# Side-chain replacements in a minibinder for the YpdA GAF domain

A site built from helices, with hydrophobic side chains lying beside acidic and small polar ones, poses a double problem: a binder has to cover the greasy surface without burying polar groups that have no partner. Here that site is on the GAF domain of the Escherichia coli sensor histidine kinase YpdA, and the binder is an 84-residue miniprotein that meets it mainly with helices 2 and 3. All structures and outcomes below are computational predictions, with no binding measurements behind them.

Target sequence: VNSESLRKVCEIIRDDIHADAVAITNTDHVLAYVGVGEHNYQNGDDFISPTTRQAMNYGKIIIKNNDEAHRTPEIHSMLVIPLWEKGVVTGTLKIYYCHAHQITSSLQEMAVGLSQIIST

Starting binder: PRRNFEKAVREFHETLREFAEKHGVKVDLDEKRYKASFVRVATAFLAENADPSLTEEQAAEKGVRLLFIRFDKALQILKVLHLN

Computed backbone of the complex, before any changes:
Amino acid sequence: VNSESLRKVCEIIRDDIHADAVAITNTDHVLAYVGVGEHNYQNGDDFISPTTRQAMNYGKIIIKNNDEAHRTPEIHSMLVIPLWEKGVVTGTLKIYYCHAHQITSSLQEMAVGLSQIIST
Amino acid sequence: PRRNFEKAVREFHETLREFAEKHGVKVDLDEKRYKASFVRVATAFLAENADPSLTEEQAAEKGVRLLFIRFDKALQILKVLHLN
């Protein structure tokens, strides 16, 4: 799967769940990022964040519903979902919103479902 | 309404199988895994948007319509990932 295909997937997800930004990462790098803040990832500055590393290390979903210290200051809530392939975390799906407290239970379930479709 | 959701997911699974056959694509989707996920989506959405004016049958129909949206998006993603 190439970078352009992953970008299209991010756009589909962003439109679907009305997110302000969507990203897909591998274990070290952001592979695609669309929406608010995407210019921050266009000049080779595509390393994963500490929060993303934490989600992968624990194999757990991380939710920040009031994130004041985000790299893109407009972003205030974030959902990080590990992507699993045969019992191994290979990356993450990340969903971003410009307002705090936008990560609801149904949104989490929709994002988990989408992550399962992404996993190869 | 859970039974209706599970029926809708089984129908979607057949659609995925037909998609894989038609396009010669090997998609390893565990029906049990995504079936549980989609049922949880519909259940959570109805709980968050509870409407006491709806009968049980009307709520189930609303949940199935929401599942069609999920199925369409899943298929769009699969086409991008596997048919490029």
């Amino acid at each position: 799967v190439n970078s352009e295909s992953l970008r299209k997937v991010c756009e589909i997800i962003r439109d679907d769940i009305h997110a302000d930004a969507v990203a897909i990462t591998n274990t070290d790098h952001v592979l695609a990022y669309v929406g608010v803040g995407e210019h921050n990832y266009q000049n080779g500055d595509d390393f994963i964040s500490p929060t993303t590393r934490q989600a992968m290390n624990y194999g757990k979903i991380i939710i920040k519903n009031n994130d004041e210290a985000h790299r893109t200051p407009e972003i205030h809530s974030m959902l990080v979902i590990p992507l699993w392939e045969k019992g191994v975390v290979t990356g993450t799906l990340k969903i971003y919103y410009c307002h705090a407290h936008q990560i609801t239970s149904s949104l989490q379930e929709m994002a988990v479902g989408l992550s399962q479709i992404i996993s190869t | 309404p859970r039974r209706n959701f599970e029926k809708a997911v089984r129908e979607f699974h057949e659609t995925l199988r037909e998609f894989a056959e038609k396009h010669g694509v090997k998609v390893d989707l565990d029906e049990k895994r995504y079936k549980a996920s989609f049922v949880r989506v519909a259940t959570a959405f109805l709980a968050e948007n509870a409407d006491p004016s709806l009968t049980e049958e009307q709520a189930a129909e609303k949940g199935v319509r929401l599942l069609f949206i999920r199925f369409d998006k899943a298929l769009q993603i699969l086409k991008v990932l596997h048919l490029n």

Each mutant is made from the best design so far and compared with it. Replacements are always in the binder.

## S37D/A44L/R70G

S37D/A44L/R70G ranks far lower than the starting design and has no reliable bound pose. Glycine removes the binder's R70 side chain, which forms a salt bridge with target D16 and rests against target M110. The new aspartate also puts negative charge near target E109, and leucine adds bulk where alanine fits against target S106. Any of these could be responsible.

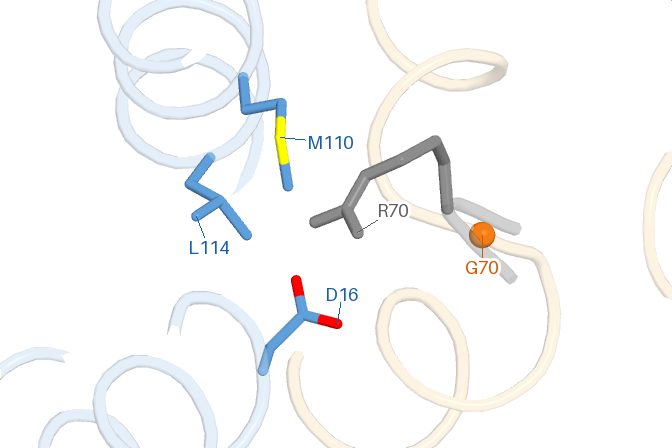
R70G, with the old side chain in gray, the new residue in orange and target D16, M110 and L114 in blue. Throughout, dashed lines are the polar contacts of just the one model drawn; the text follows the consensus of the predictions, so the two can differ.

## R40P/Q76L

The predicted effect of R40P/Q76L is strongly negative, leaving the binder's placement uncertain. Proline cannot keep binder R40's salt bridge to target E109 and probably distorts helix 2. Leucine seems a reasonable neighbor for target I12, which binder Q76 touches, but its effect cannot be separated out.

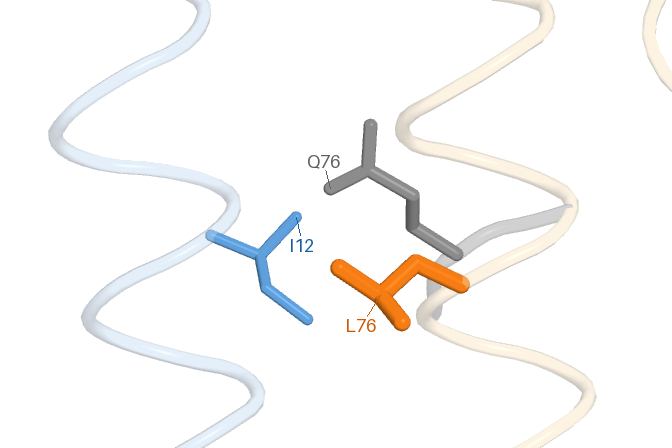
Q76L beside target I12.

## R3E/S37N

With R3E/S37N, predicted binding is much stronger. Binder S37 only grazes the target, whereas the longer asparagine hydrogen-bonds to the backbone of target E109. Packing also appears between binder A44 and target S105, and between binder V27 and L78 and target T120. Position 3 makes no lasting contact either way, so asparagine is the likelier contributor, though it is not tested alone. Both replacements are carried forward.

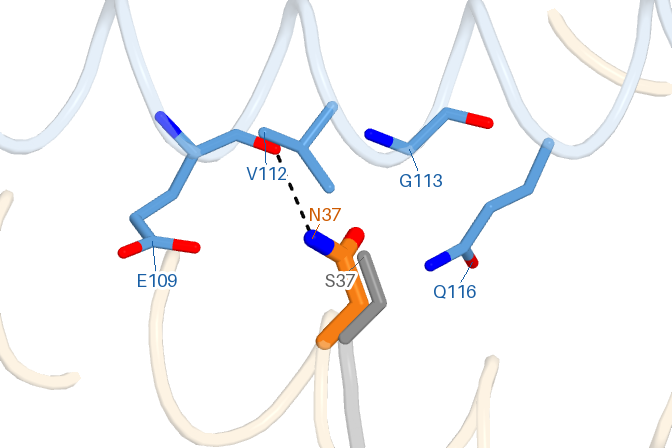
S37N among target E109, V112, G113 and Q116.

## L78F/H82M

The modelled interface deteriorates sharply with L78F/H82M. Phenylalanine keeps leucine's contact with target I117 but loses target T120, and methionine gives up histidine's hydrogen bond to that threonine. Binder Y34 gains contact with target I117, while binder L29 loses both target residues. The pattern suggests that this end of the site depends on shape and a polar partner as well as hydrophobicity.

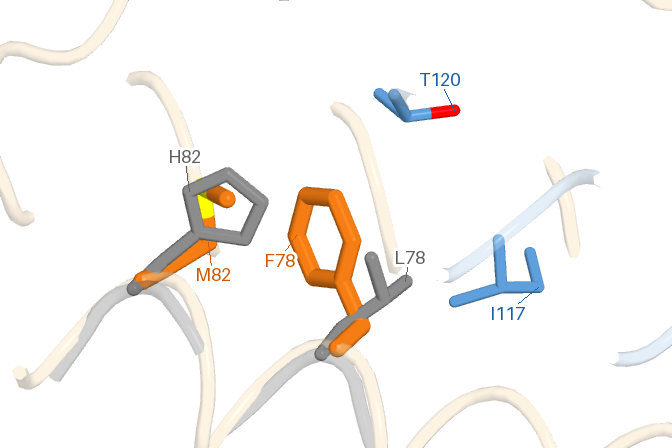
L78F and H82M with target I117 and T120.

## R33H/R40N/K73R

R33H/R40N/K73R is a far poorer predicted binder, and no trustworthy complex emerges. Beforehand, binder R33 lies against target Q116, and binder K73 against target D16. The clearest chemical loss is at position 40, where a short, neutral asparagine cannot form the salt bridge to target E109, although the other replacements may contribute.

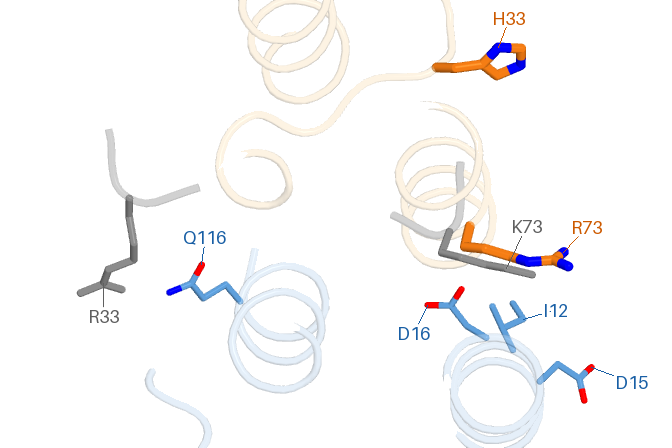
K73R and R33H with target I12, D15, D16 and Q116.

## R33Y/I69K/I77W

Predicted binding is much weaker for R33Y/I69K/I77W, which finds no convincing pose. Binder I77 normally nestles among target V9, I12, I13 and I117, where tryptophan may simply be too large. Changes at binder position 33, against target Q116, and position 69, only just reaching target D16, keep that explanation tentative.

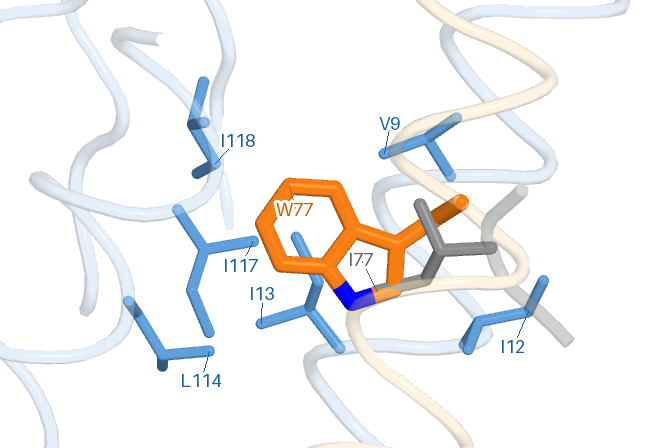
I77W with target V9, I12, I13, L114, I117 and I118.

## R40H/L81V

R40H/L81V has a large negative predicted effect, and its binding mode is unresolved. Histidine is shorter than arginine and mostly neutral, making it a poor salt-bridge partner for target E109. Valine may also fall short of target V1, V9 and I118, which binder L81 covers.

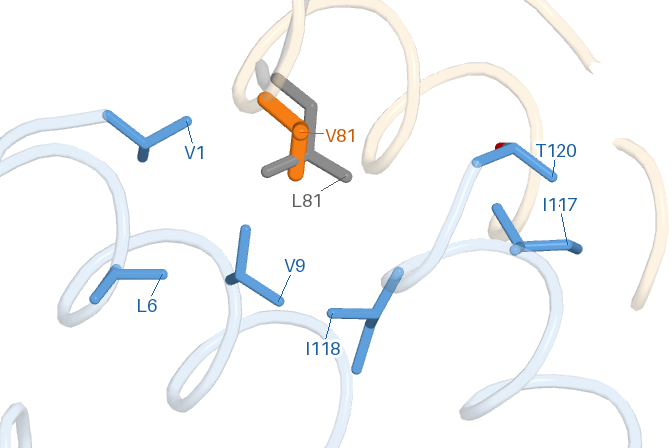
L81V with target V1, L6, V9, I117, I118 and T120.

## E48D/A59K/R70K

E48D/A59K/R70K ranks far lower, despite keeping most contacts. Aspartate still hydrogen-bonds to target S106 but loses glutamate's bond to the backbone of target S105, plausibly because it is a methylene shorter. Binder K70 preserves the salt bridge to target D16 and adds a bond to its backbone, while position 59 stays off the interface. The lost hydrogen bond is a candidate cause, but may not explain so large a drop.

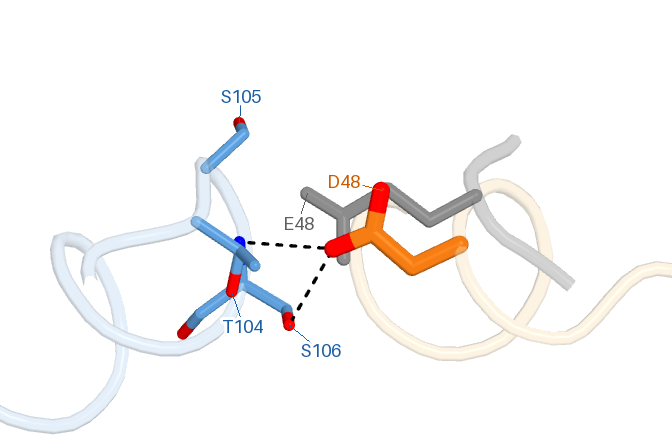
E48D beside target T104, S105 and S106.

## R10D/E21K

The modelled interface improves with R10D/E21K, which becomes the best design so far. Both positions lie on helix 1, and neither holds a target contact before or after. Elsewhere, binder Y34 now settles against target G113, Q116 and I117. Altered surface charge might shift the helical bundle, but direct contacts at the replaced positions do not explain the gain.

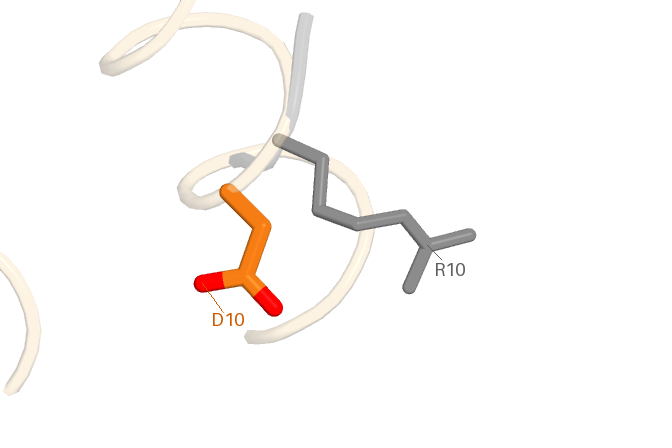
R10D, with no target residue near enough to be shown.

## V27S/D28L

V27S/D28L makes a much poorer predicted binder. In this loop, serine loses valine's packing against target T120, and leucine merely brushes the same residue. Binder L29 and Y34 also let go of target Q116, and binder N37 loses a hydrogen bond to target E109. The loop may therefore help position helix 2.

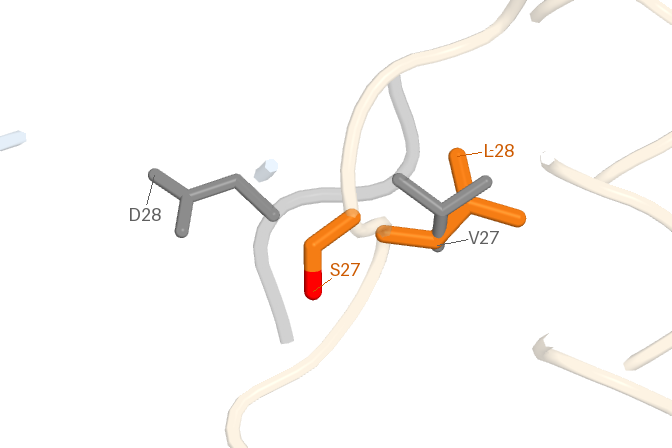
V27S and D28L, with the old binder laid onto the new pose and no target residue close enough to draw.

## E48F/K73Q/Q76A

For E48F/K73Q/Q76A, predicted binding weakens greatly and no dependable pose remains. Phenylalanine cannot reproduce binder E48's hydrogen bonds to target S105 and S106. Meanwhile, glutamine removes a positive charge beside target D16, and alanine trims the side chain touching target I12, so the damage may be shared.

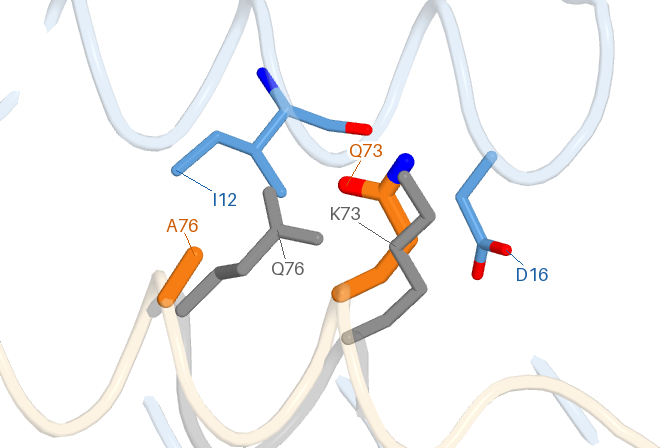
K73Q and Q76A with target I12 and D16.

## R33N/V80L

R33N/V80L ranks far below the best design so far, with no clear docking arrangement. Binder V80 fits against target S5, K8 and V9, and a longer leucine could crowd that helix. Asparagine may also lose arginine's contact with target Q116.

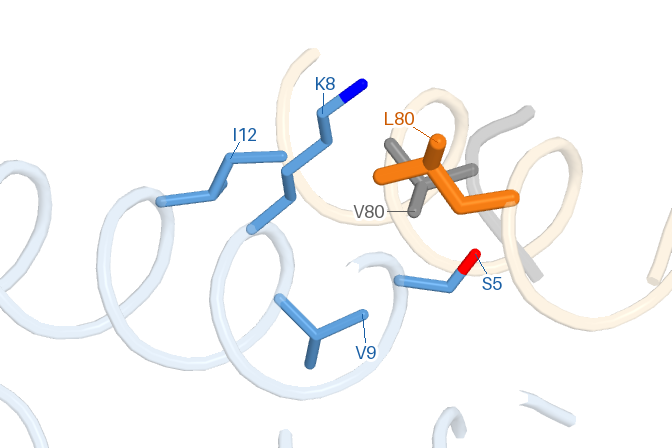
V80L with target S5, K8, V9 and I12.

## R70K/H82D

The predicted effect of R70K/H82D is heavily negative, and the binder cannot be placed with confidence. Lysine retains the charge that pairs with target D16. Aspartate is the more drastic change, removing the ring that lies against target T120 and hydrogen-bonds to it, which makes position 82 the stronger suspect.

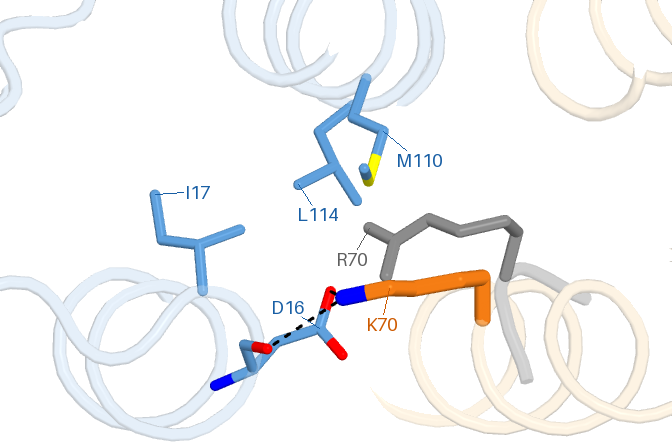
R70K with target D16, I17, M110 and L114.

## R33L/F38M/L81I

R33L/F38M/L81I is a better predicted binder, and all three replacements are kept. Leucine maintains the contact with target Q116, so that contact needs no positive charge. Methionine just reaches target G113, where phenylalanine has no stable contact. Isoleucine retains target V9 and I118 while giving up V1, and binder N37 gains packing against target V112. A subtly better fit is plausible, but no single replacement can take the credit.

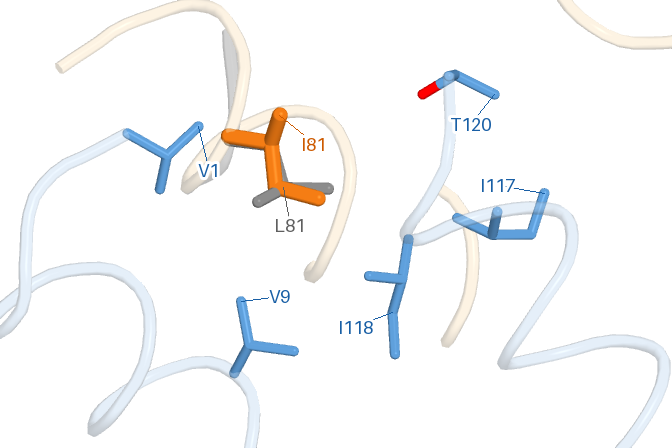
L81I with target V1, V9, I117, I118 and T120.

## F68N/R70K

F68N/R70K leaves the ranking essentially unchanged and is not carried forward. Lysine again keeps the salt bridge to target D16 and the packing on M110, while binder position 68 stays out of contact. Binder L66 picks up target M110 as binder I81 loses target V9. Since lysine is tolerated here, the earlier drops involving R70K probably owe more to the accompanying replacements.

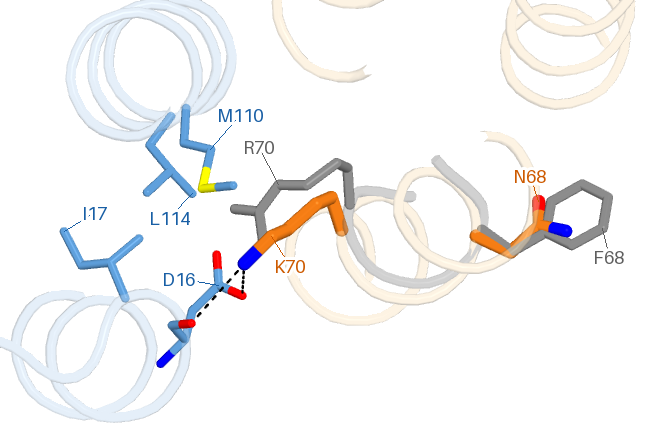
R70K and F68N with target D16, I17, M110 and L114.

## L33D/K73H

Predicted binding is about the same with L33D/K73H, so the best design so far stands. Aspartate nearly loses touch with target Q116, while histidine hydrogen-bonds to target D16 and reaches target I12. Binder L66 and R70 gain contacts, and binder I77 loses target I13. Gains and losses may cancel, or both positions may be fairly permissive.

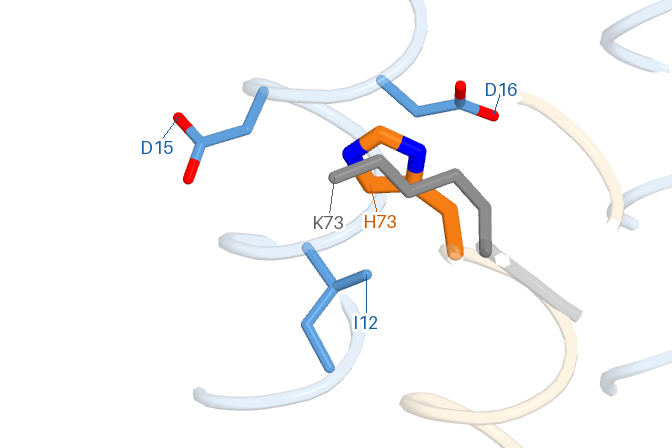
K73H with target I12, D15 and D16.

## The best design and what the target wants

The best design overall carries R3E/R10D/E21K/R33L/S37N/F38M/L81I. It ranks far higher than the start and has a confidently predicted interface.

Final binder: PRENFEKAVDEFHETLREFAKKHGVKVDLDEKLYKANMVRVATAFLAENADPSLTEEQAAEKGVRLLFIRFDKALQILKVIHLN

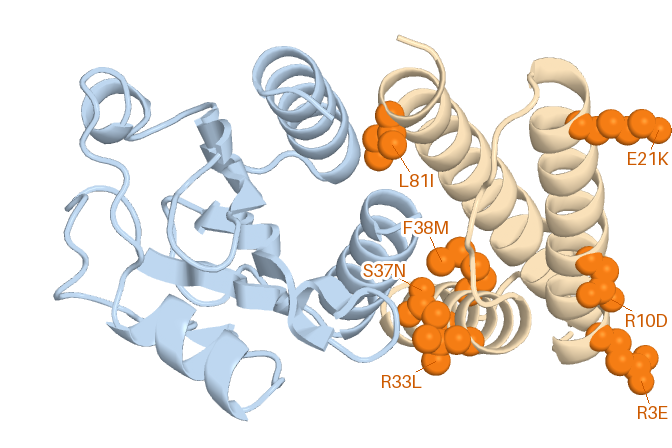
The final complex, with the target in pale blue, the binder in pale orange and side chains that differ from the start as orange spheres.

The predictions favor a center of closely fitting aliphatic side chains. Binder A74, I77, L78, V80 and I81 cover the patch formed by target V9, I12, I13, I117 and I118, while binder V41 meets target M110. Toward the target's C-terminus, binder V27, L29 and Y34 extend the packing, and binder H82 gives target T120 a hydrogen-bonding partner.

Around that center, they favor polar groups with suitable reach: asparagine at binder position 37 for the backbone of target E109 and G113, arginine at 40 for target E109's carboxylate, glutamate at 48 for target S105 and S106, and arginine or lysine at 70 for target D16. Binder positions 33 and 73 appear to allow some variation.

Because every mutant combines replacements, the cautions are inferences. The predictions argue against extra bulk at binder positions 77, 78 and 80, removing the charge at 40 or 70, shortening E48 or making it hydrophobic, and giving up the contacts that binder V27 and H82 make with target T120.